A binder for the ribosomal protein S18 acetylase RimI from Actinomycetes faced a problem of mixed chemistry. The site set aromatic and aliphatic side chains among acidic and basic ones, largely on helices and loops, so a partner had to cover nonpolar surface while accommodating the charges around it.

Target sequence: MAIEIRESTSADIAELAKLRWRDHFERRLEPDEGLGDYVRGFTAWWERRDDFLAAVAVDGQRVVGMGFLALAGRVPVPGAMDRRTGDIQSVYVQPEFRNQGVGSMVVRTLVDLGRERGCSRVTVHSGSRAVPVYERAGFQHHPQLMVHPLTD

Starting minibinder, 92 residues: ERIRDVAGKAPNSPETKRLEQQIIRLGFRLLDYAERHGFKDDAELDRALDEAFAGLRARRAAAGQPETPLSEAMDRAAGPYFREELKELQAL

Structure prediction before any mutation:
């Protein structure tokens, strides 16, 4: 079956939460929060906000990958009162579907969604293995984007 | 005893890391199975867990990876953990 990439709908909320939990489980065996509690908490969190978008990769009716775009307003300038940026977070593809371009398609869809929502730029803090995926999608290394760590 | 506590006794050894990845992959297979088929009752769930760990041991044997005290301890901790998580998934 061909994999389709699309913007998420409210029907996808539970599957987004499950994939986010699986992503964490893959990195840290025995996450501190169980799957059920996480799904309930994520659903409530998602439903009370309007500053996140998501893209889903679907094989038939099964969500096999996803990614998020956090939207942030920017201080307006004269002539542009609705300025915003996007930040890509938590791009995840289930292991069986990796190395088939799915992650790249999710990333490109998130960039397109950001463009549609008026973002002037989209940023990401990539893991070292995923850097080539973002470079192929047109992301550039920008030395003037600086980070001050506040937590360990 | 949690899997993490058992593994934490030699957390960076190649054996520990290999066993963790094998258990993570097993977890994904179980989650996928539960979503596609579900479990009718606890007996079916418990049999699926037994079969999954037997399959893992068979795959290790085929790869020339004998069972060790560590692998047995980590698998023993993983069973109850997966049982709990799969029941939570069914309740969603």
């Amino acid at each position: 079956m061909a994999i389709e990439i699309r913007e998420s709908t409210s029907a996808d909320i539970a599957e987004l939460a499950k994939l986010r939990w699986r992503d964490h489980f893959e990195r840290r065996l025995e996450p501190d929060e169980g799957l059920g509690d996480y799904v309930r908490g994520f659903t409530a969190w998602w439903e009370r906000r309007d500053d996140f978008l998501a893209a889903v990769a679907v094989d038939g009716q099964r969500v096999v990958g996803m990614g998020f775009l956090a939207l942030a307003g920017r201080v307006p300038v004269p002539g542009a009162m609705d300025r915003r940026t996007g930040d890509i977070q938590s791009v995840y593809v289930q292991p069986e579907f990796r190395n088939q371009g799915v992650g790249s398609m999710v990333v490109r869809t998130l960039v397109d969604l950001g463009r549609e929502r008026g973002c002037s730029r989209v940023t990401v803090h990539s893991g070292s293995r995923a850097v080539p995926v973002y470079e192929r999608a047109g992301f550039q290394h920008h030395p003037q984007l600086m980070v001050h760590p506040l937590t360990d | 005893e949690r899997i993490r506590d058992v593994a934490g006794k030699a957390p960076n050894s190649p054996e520990t890391k290999r066993l963790e990845q094998q258990i993570i992959r097993l977890g994904f297979r179980l989650l996928d199975y539960a979503e596609r088929h579900g479990f009718k009752d606890d007996a079916e769930l418990d049999r699926a867990l037994d079969e999954a760990f037997a399959g893992l041991r068979a795959r290790r044997a085929a790869a020339g990876q004998p069972e060790t005290p560590l692998s047995e301890a980590m698998d023993r901790a993983a069973g109850p953990y997966f049982r709990e998580e799969l029941k939570e998934l069914q309740a969603l």

All structures and binding effects described here were computed rather than measured. Each step made one or more mutations in the current lead, the best binder design up to that point, and was judged against it.

## Step 1: L92->Y

L92->Y was predicted to be severely damaging. This leucine, in the binder's terminal loop, had rested against target G36 and V39, and with tyrosine the model found no reliable binding arrangement. The larger ring may have fitted poorly so close to the target helix. The starting design remained the lead.

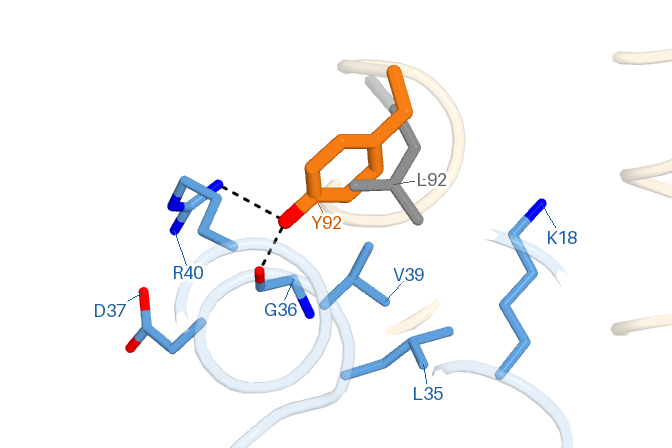
L92->Y near target G36 and V39, with the old side chain in gray, the new one in orange and target residues in blue. Dashes in these pictures mark polar contacts in a single prediction; the description keeps to bonds found in a majority of the models.

## Step 2: E35->Q

E35->Q was predicted to weaken binding and was dropped. The glutamate, on binder helix 2, had formed a salt bridge with target K18 while lying near the like-charged target E15. The glutamine variant could not be placed with confidence. Since glutamine keeps the shape but removes the charge, the attraction probably outweighed the repulsion.

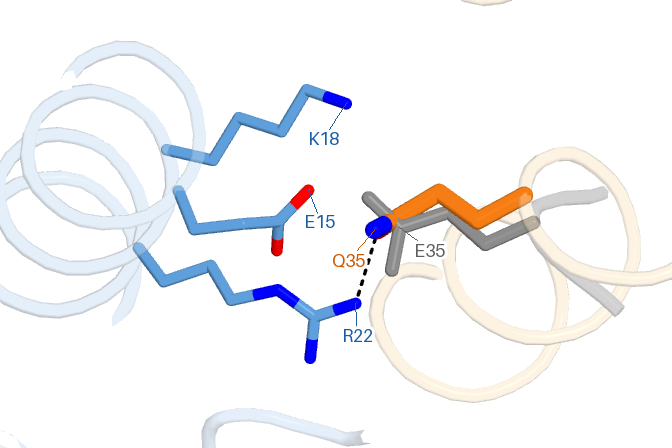
E35->Q beside target E15, K18 and R22.

## Step 3: F28->L

F28->L was predicted to strengthen binding greatly, and the variant became the current lead. From helix 2, phenylalanine had touched target R22, F25, E26 and P95. Leucine retained only F25 and E26, and binder D32 lost its salt bridge to target R22. These losses did not explain the gain, although a smaller side chain may have let the helix settle more comfortably.

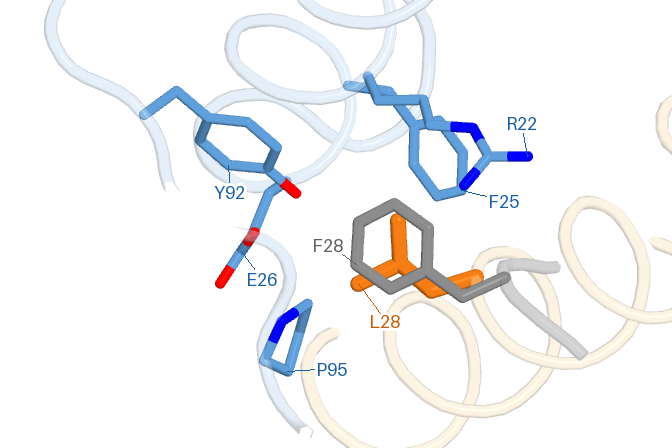
F28->L among target R22, F25, E26 and P95.

## Step 4: I3->N + I24->W + Y81->R

With I3->N + I24->W + Y81->R, the design was much less likely to bind, by the model, and was set aside. Binder I3, I24 and Y81, from helices 1, 2 and 4, had together covered target F25, E26, L29 and E30. No dependable complex emerged after the change. Added polarity or added bulk could have disrupted this packing, but the effects were not separable.

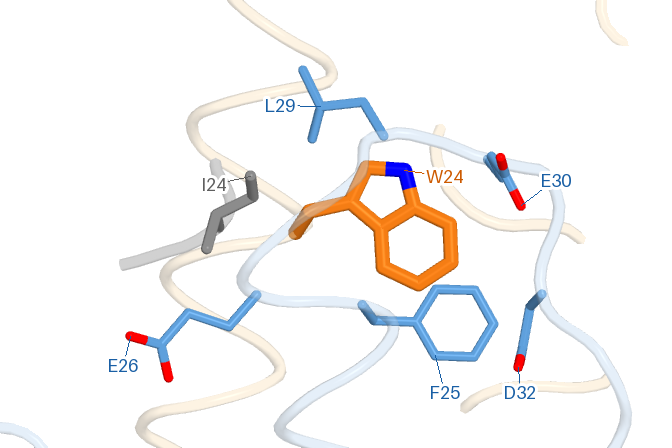
I24->W near target F25, E26 and L29.

## Step 5: R2->S + G8->A + I23->L

R2->S + G8->A + I23->L was predicted to be advantageous, and all three joined L28 in the current lead. Binder R2, in a loop, had made packing contact and a salt bridge with target E30, which serine only grazed; binder R4 also lost its bridge to E30. Position 8 in helix 1 made no lasting target contact in either form, and L23 in helix 2 met target L29 as isoleucine had. The contacts did not account for the gain, though alanine and leucine may have stabilized their helices.

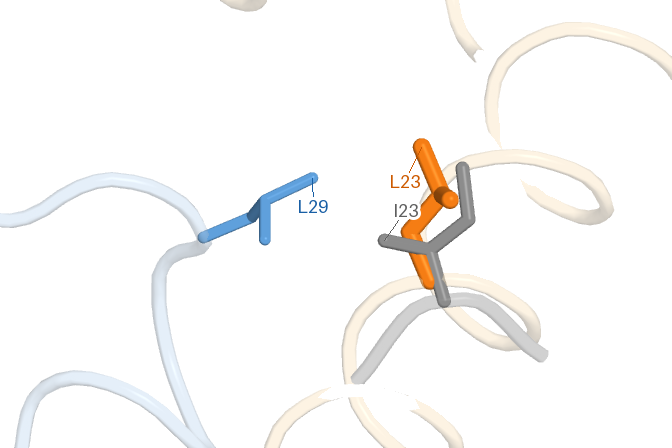
I23->L beside target L29.

## Step 6: E85->A

E85->A was predicted to be damaging, so glutamate stayed. From helix 4, it had lain against target W21 and hydrogen-bonded to the backbone of target L35, whereas alanine scarcely reached either. Binder E88 picked up a bond to that backbone, and binder Y81 gained contact with target F25 as binder I24 lost it. These adjustments apparently did not compensate.

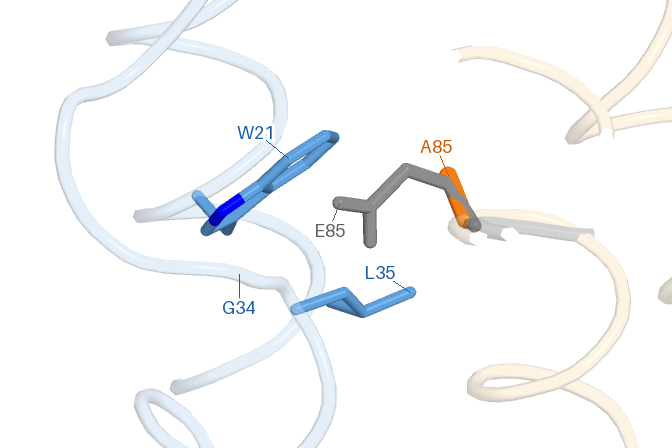
E85->A near target W21, G34 and L35.

## Step 7: I24->L + D32->N + E35->S

I24->L + D32->N + E35->S was predicted to weaken binding sharply and was not kept. Along helix 2, binder I24 had contacted target F25, E26 and L29, binder D32 had paired with target R62, and binder E35 by now bridged target K18 and R22. The variant had no trustworthy placement. Removing two acids opposite basic residues was a plausible cause, though the new shape at position 24 could have contributed.

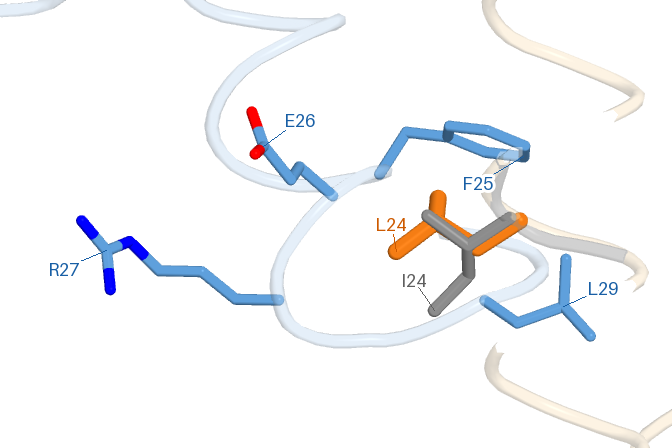
I24->L, laid onto the current lead's pose, near target F25, E26 and L29.

## Step 8: L28->F

L28->F made the design far less likely to bind, by the model, and leucine was retained. Phenylalanine kept the contacts that leucine now made with target R22, F25 and E26, and added target P95. The bridge from binder D32 to target R22 returned, while binder L92 lost touch with target K18. This reversal agreed with step 3, suggesting that fit at position 28 mattered more than the extent of contact.

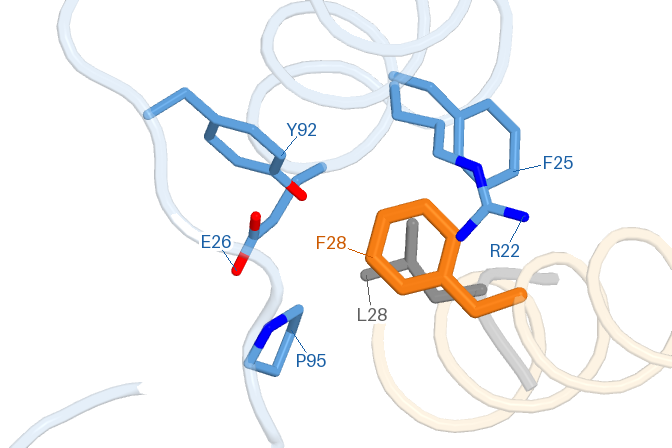
L28->F among target R22, F25, E26 and P95.

## Step 9: S2->R + I3->F + E85->Q

S2->R + I3->F + E85->Q was predicted to weaken binding, leaving the lead unchanged. Serine's faint touch on target E30 gave way to an arginine with no stable partner. Binder F3 still met target L29 and E30 but lacked isoleucine's backbone hydrogen bond to E30, while binder Q85 preserved glutamate's contacts. The lost bond or the lost charge may have outweighed gains elsewhere, including a salt bridge from binder R4 to target E30.

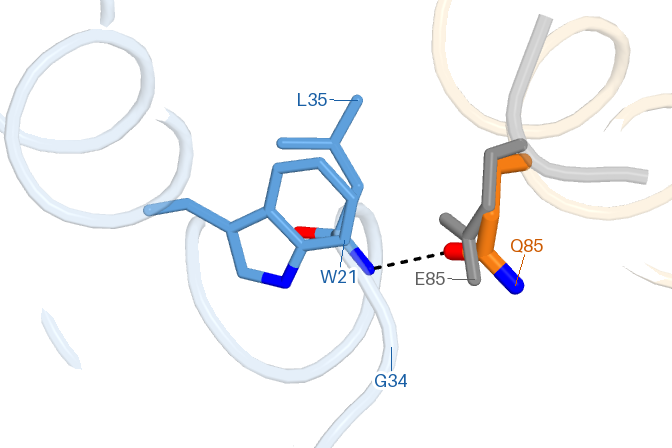
E85->Q beside target W21, G34 and L35.

## Step 10: Y81->R

Y81->R was predicted to be highly damaging and was rejected. The helix 4 tyrosine had leaned on target E30. Although arginine might seem a natural partner for that acid, the model could not settle on a complex. The position probably depended on packing by the ring, which a flexible, charged chain could not supply.

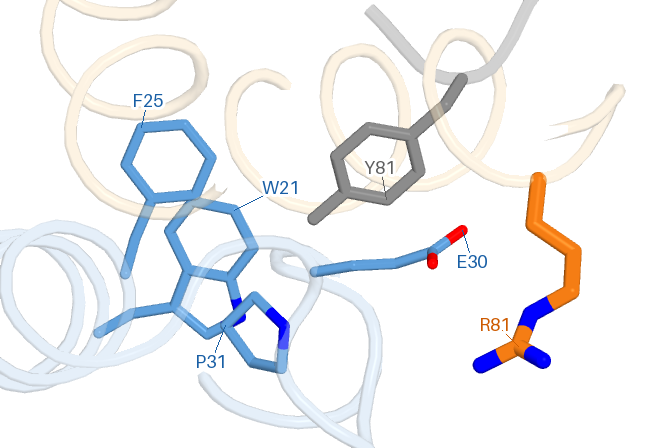
Y81->R, laid onto the current lead's pose, near target F25, E30 and P31.

## Step 11: I24->V + E35->N + F82->E

For I24->V + E35->N + F82->E, the prediction was much weaker binding, and the lead stood. Binder I24 and F82, the latter on helix 4, had both covered target F25 and L29, while binder E35 paired with target K18 and R22. The variant's position on the target was uncertain. Reduced packing, lost salt bridges and an acid facing nonpolar surface were all possible causes.

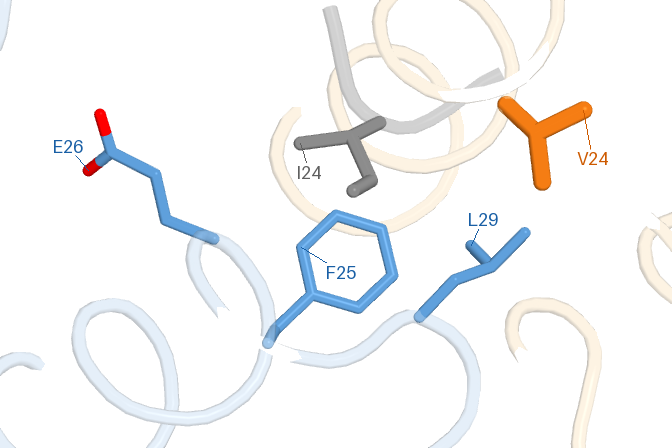
I24->V, laid onto the current lead's pose, beside target F25, E26 and L29.

## Step 12: I3->L + E20->R + E85->Q

I3->L + E20->R + E85->Q was predicted to be strongly damaging and was discarded. Binder L3 kept target L29 but lost both the packing and the backbone hydrogen bond with target E30. Binder R20, on helix 2, still touched target L29, and binder Q85 retained target W21 and L35, while binder I24 lost target F25. As in step 9, a looser hold on E30 may have contributed, but position 3 was not changed alone.

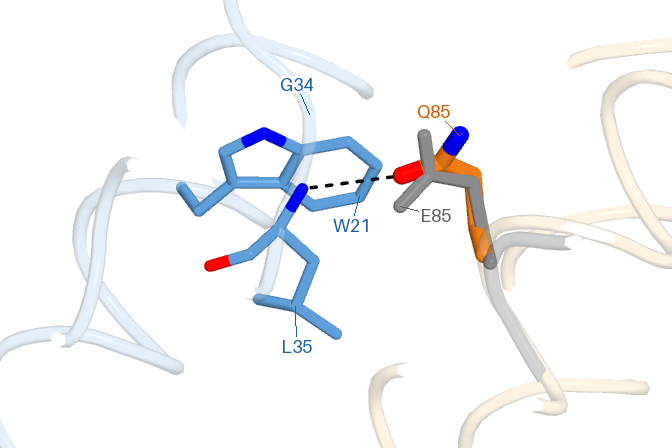
E85->Q near target W21, G34 and L35.

## Step 13: I3->R + E85->Y + L89->F

The variant I3->R + E85->Y + L89->F was much less likely to bind, by the model, and went no further. Binder I3 had held target L29 and E30, while binder E85 and L89 on helix 4 together met target K18, W21 and L35. No credible interface was obtained. Two new rings may have crowded helix 4, or arginine may have been a poor substitute for the nonpolar I3.

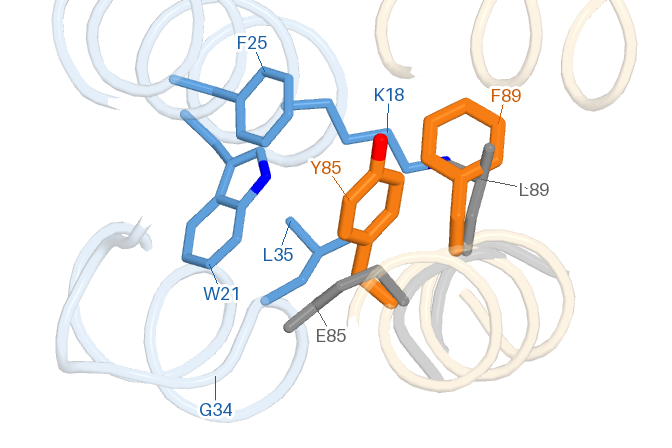
E85->Y + L89->F among target K18, W21 and L35.

## Step 14: R4->W + D32->E + E35->Q

R4->W + D32->E + E35->Q was predicted to weaken binding greatly and was not adopted. Binder R4, on helix 1, had hydrogen-bonded with target E30 and formed a salt bridge with target D32. The binder's own D32 had paired with target R62, and its E35 with target K18 and R22. The variant could not be positioned reliably, perhaps because two of these charges were removed and the third was set on a longer side chain.

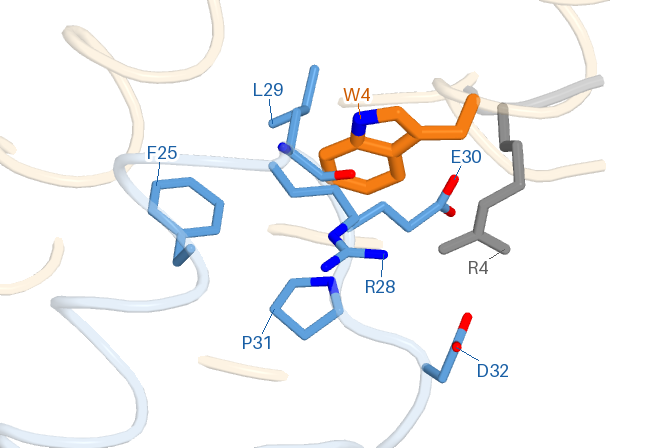
R4->W, laid onto the current lead's pose, near target R28, E30 and D32.

## Step 15: E35->I

E35->I was predicted to be severely damaging, and glutamate remained. Isoleucine gave up the salt bridges to target K18 and R22 and made no persistent contact of its own. Binder D32 gained a bridge to R22 without rescuing the design. Together with step 2, this pointed to a need for negative charge at position 35.

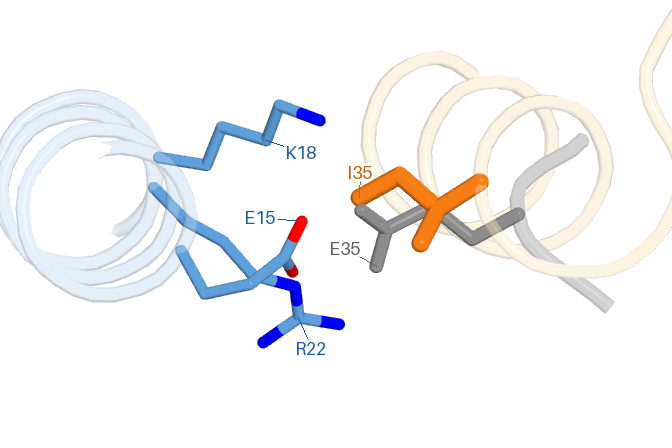
E35->I beside target E15, K18 and R22.

## Step 16: G27->F

G27->F left the design far less likely to bind, by the model, so glycine was kept. This helix 2 residue had only brushed target F25, whereas phenylalanine pressed against both W21 and F25. Meanwhile, binder F82, E85 and E88 lost their packing against target F25, W21 and G36, respectively. The new ring appeared to win its contacts by displacing helix 4.

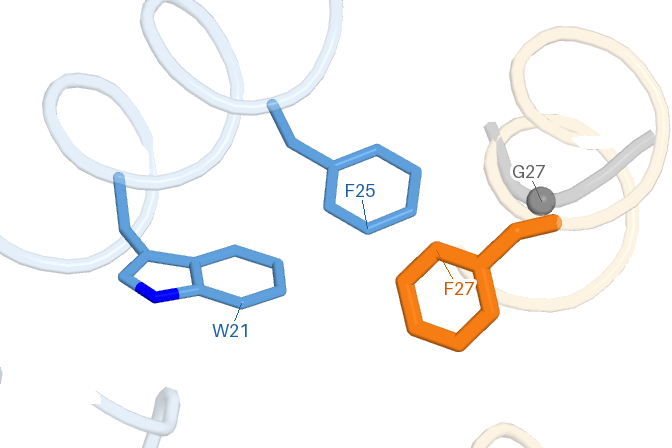
G27->F beside target W21 and F25.

## Step 17: Y81->G

Y81->G was predicted to weaken binding drastically and was dropped. Glycine removed the side chain that had rested on target E30, and no convincing complex remained. With step 10, this supported a packing role for the ring, although glycine could also have destabilized helix 4.

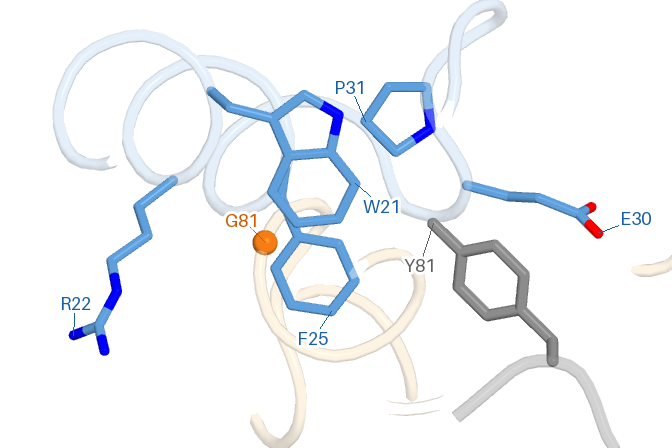
Y81->G, laid onto the current lead's pose, near target F25, E30 and P31.

## Step 18: E85->N

E85->N was predicted to be damaging and did not replace the lead. Asparagine kept the contact with target W21 and the hydrogen bond to the backbone of target L35, and it added packing against L35, so local contacts did not explain the result. As with alanine in step 6, binder I24 lost target F25. A shorter, neutral residue at position 85 may have altered how the binder sat.

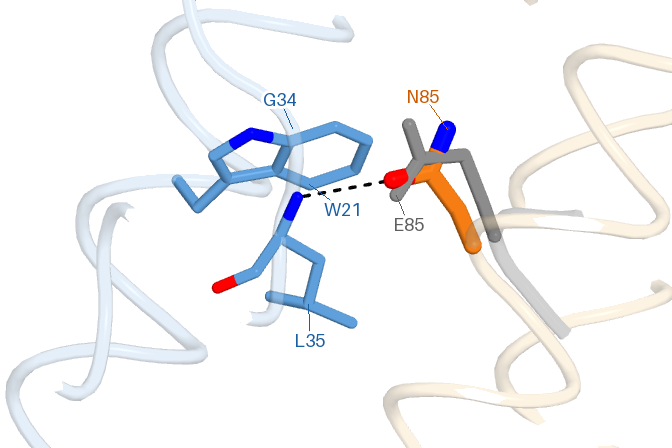
E85->N near target W21, G34 and L35.

## The resulting design

The best design overall came from step 5 and carried R2->S + G8->A + I23->L + F28->L. It had a confidently modelled interface and was predicted to be far more likely to bind than the start.

Final sequence: ESIRDVAAKAPNSPETKRLEQQLIRLGLRLLDYAERHGFKDDAELDRALDEAFAGLRARRAAAGQPETPLSEAMDRAAGPYFREELKELQAL

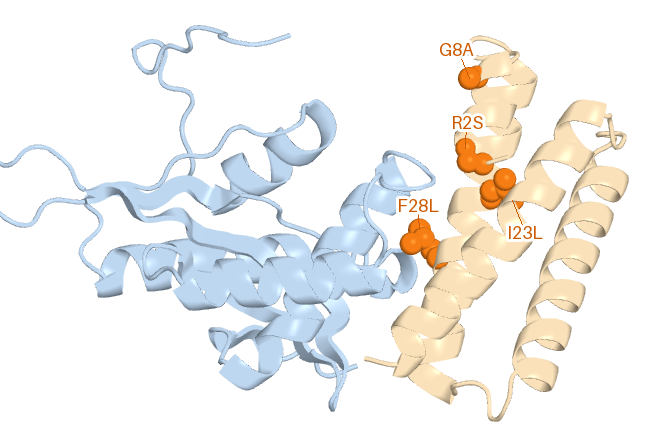
The whole final complex, with the target in pale blue, the binder in pale orange and the side chains that differ from the start as orange spheres.

## What this target asked of a binder

The predictions favored a nonpolar core over target F25 and L29, supplied by binder I3, L23, I24, L28 and F82. The clearest preferences there concerned size: leucine over phenylalanine at position 28, and glycine over phenylalanine at 27. Nearby, they favored binder Y81 against target E30, binder E85 against target W21 and the L35 backbone, and leucine over tyrosine at binder position 92, beside target V39.

Around this core, the predictions favored complementary charges, most clearly binder E35 facing target K18 and R22. Binder D32 paired with target R62, binder R4 paired with target D32, and the backbone at binder positions 3 and 4 hydrogen-bonded to target E30, though these residues were only changed alongside others. The changes to avoid, by the model, were neutralizing binder E35, shortening E85 to a neutral residue, removing the ring at 81, and placing aromatic bulk at 27, 28 or 92, even where it added contacts.